An antibody Fv against a bacterial cytidine deaminase

The starting design was an antibody Fv, modelled with both of its chains resting on strands and loops of a cytidine deaminase from Bacillota. Every structure and binding outcome here was computed, not measured.

The starting design: VH: QITLKESGPTLVKPTQTLTLTCTVSGFYLPKANINWIRQPPGKALEWLGVIDDKGKGYYNAAFMSRLTITKDNSKNQVVLTMNNMDPVDTATYYCARSRPSKYERRLDYWGQGTLVTVSS VL: DIQMTQSPSSLSASVGDRVTITCKASQDIYRFLAWYQQKPGKAPKLLIYDASSRYTGVPDRFSGSGYGTDFTFTISSLQPEDIATYFCQQYYEYPFTFGQGTKLEIK

The target: MDKWATLYKKAQKEYSPRDVTPFIYAHNVVSALEAEDGKIFTGFCIESCSGVCNLCAERVAALNMFVNSGQTQIKRIITFRDKAPTEKETSSMPCGACREFLMQLDIKNKHTEILVDYEKRKVTTLEQLIPNWWGLSR

Predicted starting complex, target first:
Amino acid sequence: MDKWATLYKKAQKEYSPRDVTPFIYAHNVVSALEAEDGKIFTGFCIESCSGVCNLCAERVAALNMFVNSGQTQIKRIITFRDKAPTEKETSSMPCGACREFLMQLDIKNKHTEILVDYEKRKVTTLEQLIPNWWGLSR
Amino acid sequence: QITLKESGPTLVKPTQTLTLTCTVSGFYLPKANINWIRQPPGKALEWLGVIDDKGKGYYNAAFMSRLTITKDNSKNQVVLTMNNMDPVDTATYYCARSRPSKYERRLDYWGQGTLVTVSS
Amino acid sequence: DIQMTQSPSSLSASVGDRVTITCKASQDIYRFLAWYQQKPGKAPKLLIYDASSRYTGVPDRFSGSGYGTDFTFTISSLQPEDIATYFCQQYYEYPFTFGQGTKLEIK
């Protein structure tokens, strides 16, 4: 089983859209990432009634990695709703806030592979999704 | 626990205006859509309309001329108003929640329904 | 408006049988299709959303498939408590529309 299939299966176990509290809807988007050392960390979205409190699945997975292993470097990440990413559905790409967070977390994350299409094993990199990132000259 | 409950009159005379209230709890109404659906006895479900998280109403064209949906976020209430009732409007009326995202507009929680009979 | 045509309109089967209900949309609704169960005198309950995703707490015997215009709902092994009317519904665009329903009875 290749690494993308492993990540997909682990993220899929987190998919369970539900109202956690009157103010929080969660598990409607899921993510799994492979850290630099090969360990896998999962996350799910947290949608708050207050937008500033929202956490995307990618950031939750990255925080899980950082808190539990001290690592900041991500080899590859998959993110999806109920079905594996397809090229036609761009909703599997990280939002701008997640792109920014992963870049600030570790500059080497410009090389992070992001799955575009599960069946085709098509990937892109974070640097292709955030060209001319402002922090490169710092 | 998420609940929706329809309340209002169960008998309405032809030409009168029906007012039904959907009272919700267990979720944050300003971030949800509330739909109204009806079911005539022994017949299929008919979607009447929705009020979205921004307070905008969308209505089935078949009922649009006599149908208004409003909400009061402070009372956790959504109100259906339907003018000029006719015996063919006899049905069980439901309110149901959907989430605002276009990907998640399925009707995930329903009220128990209230039967409204229109007769002289 | 998107018309949803459901078949059969009624169905009688024995406990343990595999039951299949179909739903056809008059235009492409992609995967934006839900299946509901309605027991006599009760409100509908969501069983399947996005054509094939089981709603929380729904038993594994219930499944859905399809994309585009042709959709299938299956009960793999019919149980006595599955007596109900089953509806498909599109939520691709307003107005939302329902199939006419399939009344399922136990022989």

Residues were numbered sequentially along each chain. Heavy-chain Arg97 and Arg99 formed salt bridges with target Asp19, while heavy-chain Tyr28 and Lys31 lay against target Cys49. The light chain faced target Tyr15 and a charged patch made of target Arg81, Asp82, Lys83 and Glu89. Each mutant was built on the best design so far, the baseline, and compared with it.

The first mutant combined heavy-chain S101D in CDR-H3 with light-chain Y55R in CDR-L2. Neither original residue had a steady target contact. Its predicted affinity came out ahead of the starting design's, and both edits were kept. Heavy-chain Asp101 formed a salt bridge with target Arg81, and heavy-chain Arg106 gained a hydrogen bond to target Tyr25, while light-chain Arg55 found no lasting partner. The new charge pair was a plausible reason, but the edits were not separated.

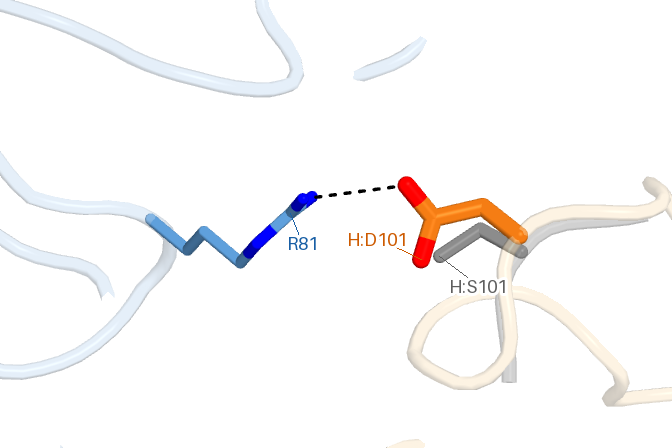
Heavy-chain S101D beside target Arg81, with the old side chain gray, the new one orange and the target blue. Dashes in these pictures mark polar contacts in a single prediction; the text goes by what most predictions agree on, which may be fewer bonds.

Next came light-chain T56I in CDR-L2, where threonine grazed target Ser16 and Pro17. Benchmarked against the baseline, it ranked about equally for predicted binding and was set aside. Isoleucine rested against target Ser16 and Arg18, polar neighbors that perhaps offered a hydrophobic side chain little reward.

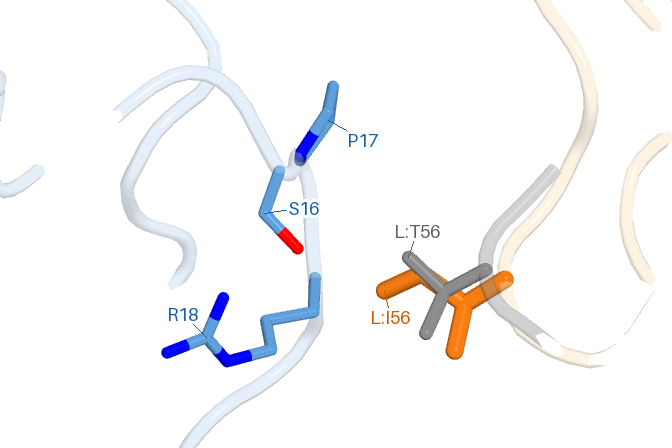
Light-chain T56I with target Ser16, Pro17 and Arg18.

Heavy-chain R99F in CDR-H3 was paired with light-chain Y49L in the framework. The arginine had bridged to target Asp19 and leaned on target Tyr25, and the tyrosine had hydrogen-bonded to target Tyr15. Given these edits, the model expected greatly diminished binding, and the baseline stood. The mutant could not be placed reliably on the target. Neither replacement could supply the old polar interactions, a likely cause, though each edit's share was unknown.

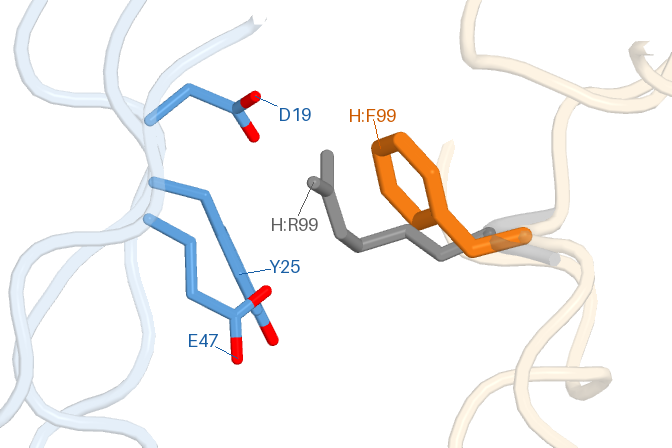
Heavy-chain R99F, laid onto the earlier design's pose, with target Asp19, Tyr25 and Glu47.

Light-chain S53T changed a CDR-L2 serine that hydrogen-bonded to target Asp82. Its computed affinity came out about even with the baseline, so it was not kept. Threonine held that bond, packed against the aspartate and also bonded to target Lys83, but heavy-chain Arg106 lost its bond to target Tyr25. Gains and losses may have cancelled.

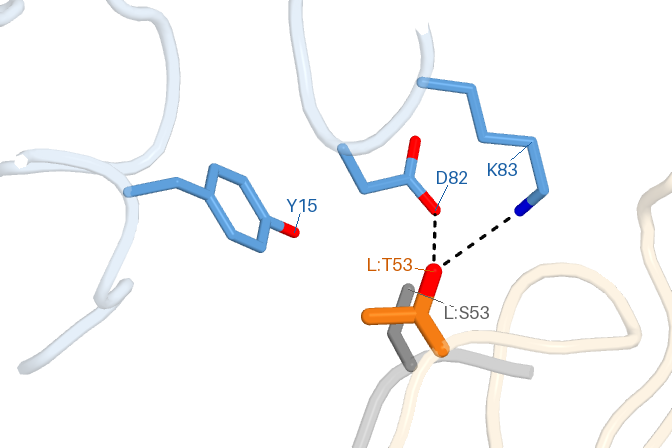
Light-chain S53T with target Tyr15, Asp82 and Lys83.

In the same loop, light-chain D50N replaced an aspartate that had no steady contact in the baseline. This mutant ranked higher for predicted binding and became the baseline. Asparagine hydrogen-bonded to target Asp82 and packed against it. Light-chain Arg31 also regained a salt bridge to that residue, although it came close to the like charge of target Lys83. The amide probably helped by replacing a negative charge with a hydrogen-bond donor of similar size, facing an acid.

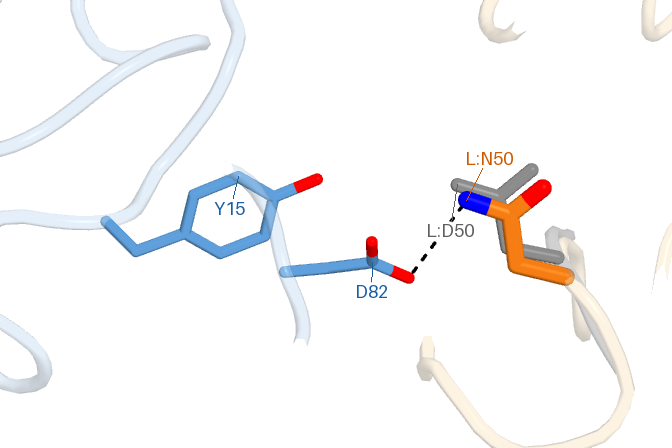
Light-chain D50N with target Tyr15 and Asp82.

Light-chain T56I was tried on this baseline, where threonine still brushed target Ser16 and Pro17. The model expected essentially unaltered binding, and the edit was left out. Isoleucine again met target Ser16 and Arg18, apparently to little effect.

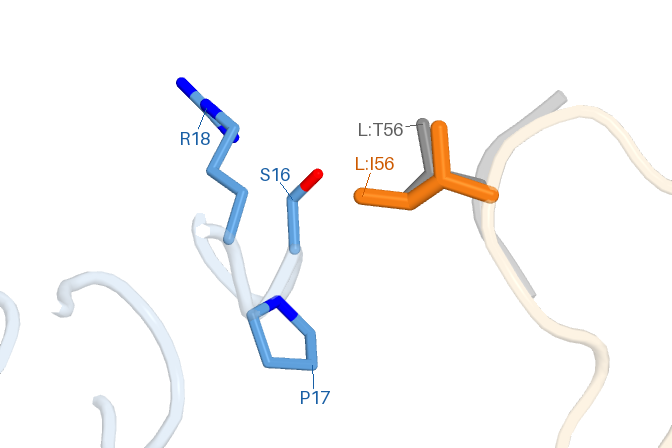
Light-chain T56I beside target Ser16, Pro17 and Arg18.

Light-chain S53T and T56I then came together. The serine by now bonded to target Asp82 and Lys83 and packed against the former, while the threonine skimmed target Ser16 and Pro17. Predicted affinity came out about even, leaving the baseline in place. Light-chain Thr53 reproduced the serine's contacts and Ile56 lay against target Ser16, so the pair seemed to add little.

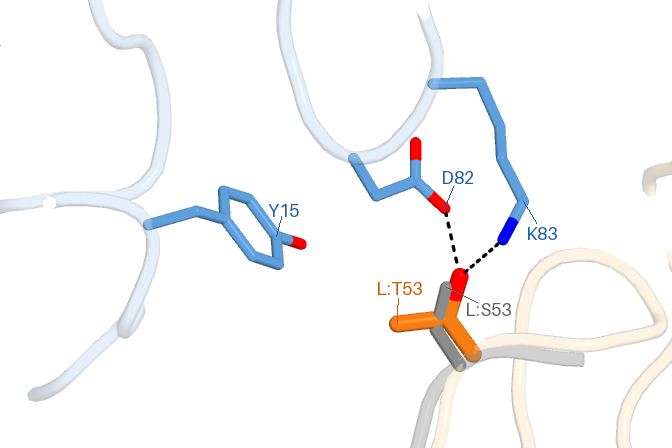
Light-chain S53T in the paired mutant, with target Tyr15, Asp82 and Lys83.

Light-chain S53T was also made alone, replacing the same serine bonded to target Asp82 and Lys83. Against the baseline it ranked about equally for modelled binding and was not adopted. The position kept its contacts, suggesting that either small hydroxyl side chain could serve.

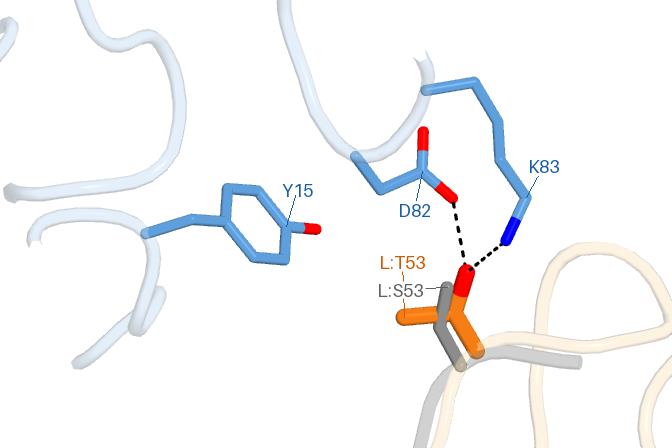
Light-chain S53T near target Tyr15, Asp82 and Lys83.

Another mutant joined light-chain S53T, at that serine, with heavy-chain Y103G, at a CDR-H3 tyrosine lying against target Arg81. The model expected diminished binding, and neither edit was kept. Threonine preserved the serine's contacts, but glycine had no steady partner. Heavy-chain Arg99 switched from target Asp19 to Glu47, heavy-chain Asp101 lost its bridge to target Arg81, and heavy-chain Glu104 lost its bond to target Tyr25. Since S53T alone had been neutral, the likely cause was glycine, which removed a ring and may have loosened the loop.

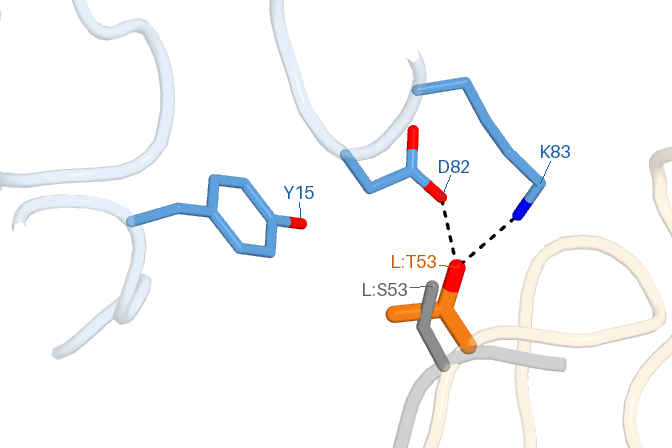
Light-chain S53T, made alongside heavy-chain Y103G, with target Tyr15, Asp82 and Lys83.

Light-chain S53T was next paired with heavy-chain A32V in CDR-H1. The serine bonded to target Asp82 and Lys83, while the alanine had no persistent target contact. Predicted affinity came out ahead of the baseline, and both edits were carried forward. Threonine held target Asp82 but no longer bonded to Lys83, and valine made no steady contact. The neutral result for S53T alone pointed to valine, by itself or in combination, but the contacts did not explain the gain.

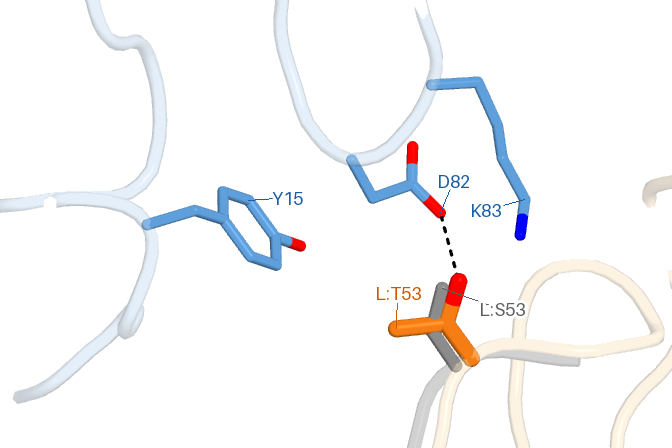
Light-chain S53T, made alongside heavy-chain A32V, with target Tyr15, Asp82 and Lys83.

Heavy-chain Y28F and D101S followed. The CDR-H1 tyrosine touched target Cys49 and shared a backbone hydrogen bond with target Pro22, and the aspartate bridged to target Arg81. The mutant ranked about level with the baseline for predicted binding and was set aside. Phenylalanine kept the tyrosine's contacts, which apparently needed no hydroxyl. Serine only grazed target Arg81, while heavy-chain Glu104 gained a bond to target Asn28. The salt bridge from the first mutant thus seemed dispensable here, or its loss was offset.

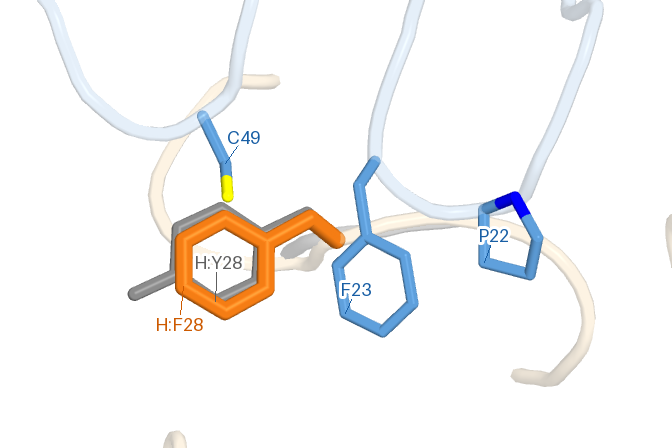
Heavy-chain Y28F with target Pro22, Phe23 and Cys49.

In CDR-L1, light-chain Y30T and R31H replaced a tyrosine without steady contacts and an arginine that bridged to target Asp82 and Glu89 and touched Lys83. The model expected roughly unaltered binding, so the baseline stayed. Threonine found no partner, and histidine merely brushed target Lys83 and Glu89. New hydrogen bonds, including a backbone bond between light-chain Asn50 and target Lys83, may have compensated for the lost bridges.

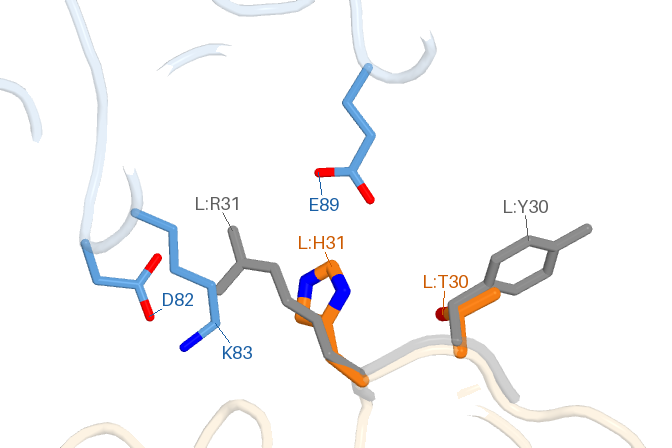
Light-chain R31H and Y30T with target Asp82, Lys83 and Glu89.

Light-chain Y30D and N50D changed that same tyrosine and the asparagine bonded to target Asp82. Computed affinity came out far behind the baseline, and both edits were dropped. Light-chain Asp30 sat near target Glu89 and light-chain Asp50 near target Asp82, while light-chain Tyr49 and Thr53 lost their hydrogen bonds to the target. Repulsion between acids was the likely explanation.

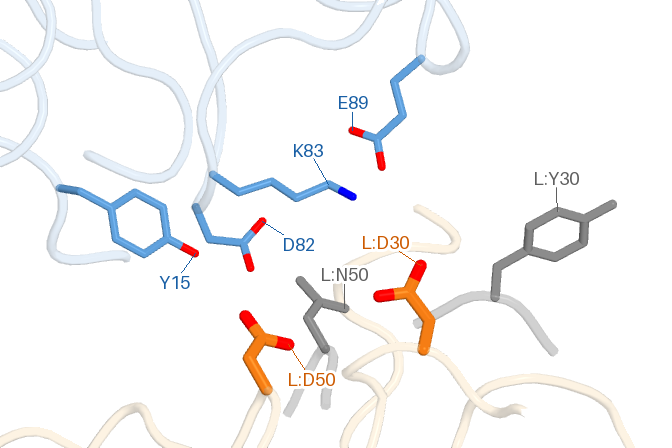
Light-chain N50D and Y30D with target Tyr15, Asp82, Lys83 and Glu89.

Heavy-chain D101G was combined with light-chain N50D, replacing the residues that bridged to target Arg81 and bonded to target Asp82. This mutant ranked far below the baseline for predicted binding and was discarded. Glycine had no steady contact. Light-chain Asp50 made a backbone bond with target Lys83 but pressed against the like charge of target Asp82. Repulsion again fitted, though a more flexible CDR-H3 could have contributed.

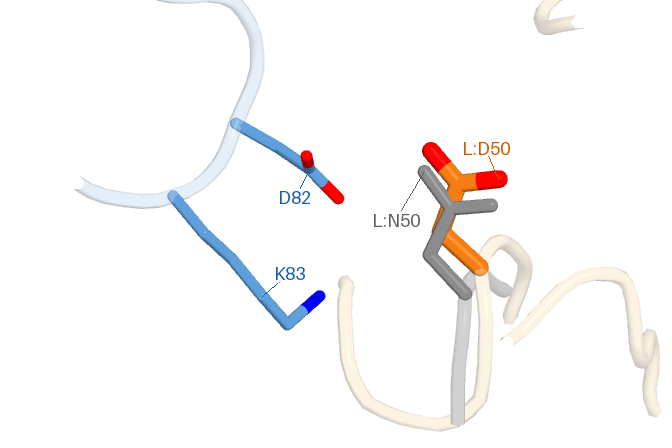
Light-chain N50D with target Asp82 and Lys83.

The best design overall carried heavy-chain A32V and S101D with light-chain D50N, S53T and Y55R. Its predicted binding was far better than the starting design's, and its interface was modelled with confidence.

Its sequence: VH: QITLKESGPTLVKPTQTLTLTCTVSGFYLPKVNINWIRQPPGKALEWLGVIDDKGKGYYNAAFMSRLTITKDNSKNQVVLTMNNMDPVDTATYYCARSRPDKYERRLDYWGQGTLVTVSS VL: DIQMTQSPSSLSASVGDRVTITCKASQDIYRFLAWYQQKPGKAPKLLIYNASTRRTGVPDRFSGSGYGTDFTFTISSLQPEDIATYFCQQYYEYPFTFGQGTKLEIK

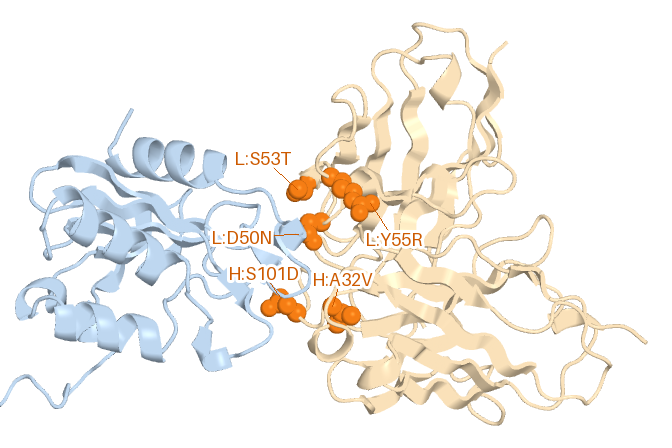
The whole final complex, with the target pale blue, the binder pale orange and side chains that differ from the start as orange spheres.

What the predictions favored most clearly was a neutral hydrogen-bond donor, light-chain Asn50, opposite target Asp82, with a small hydroxyl side chain nearby at light-chain position 53. The favored interface also retained heavy-chain Arg97 and Arg99 at target Asp19, heavy-chain Glu104 and Arg106 at target Tyr25, the ring of heavy-chain Tyr103 on target Arg81, and light-chain Tyr49 bonded to target Tyr15. Heavy-chain Val32 and light-chain Arg55 accompanied predicted gains without steady contacts of their own.

Within the pairs tried, the predictions tolerated tyrosine or phenylalanine at heavy-chain 28, aspartate or serine at heavy-chain 101, and arginine or histidine at light-chain 31. Isoleucine at light-chain 56 brought no clear benefit. They disfavored acids facing target Asp82 and Glu89, the joint replacement of heavy-chain Arg99 and light-chain Tyr49 with nonpolar residues, and the mutants that put glycine into CDR-H3.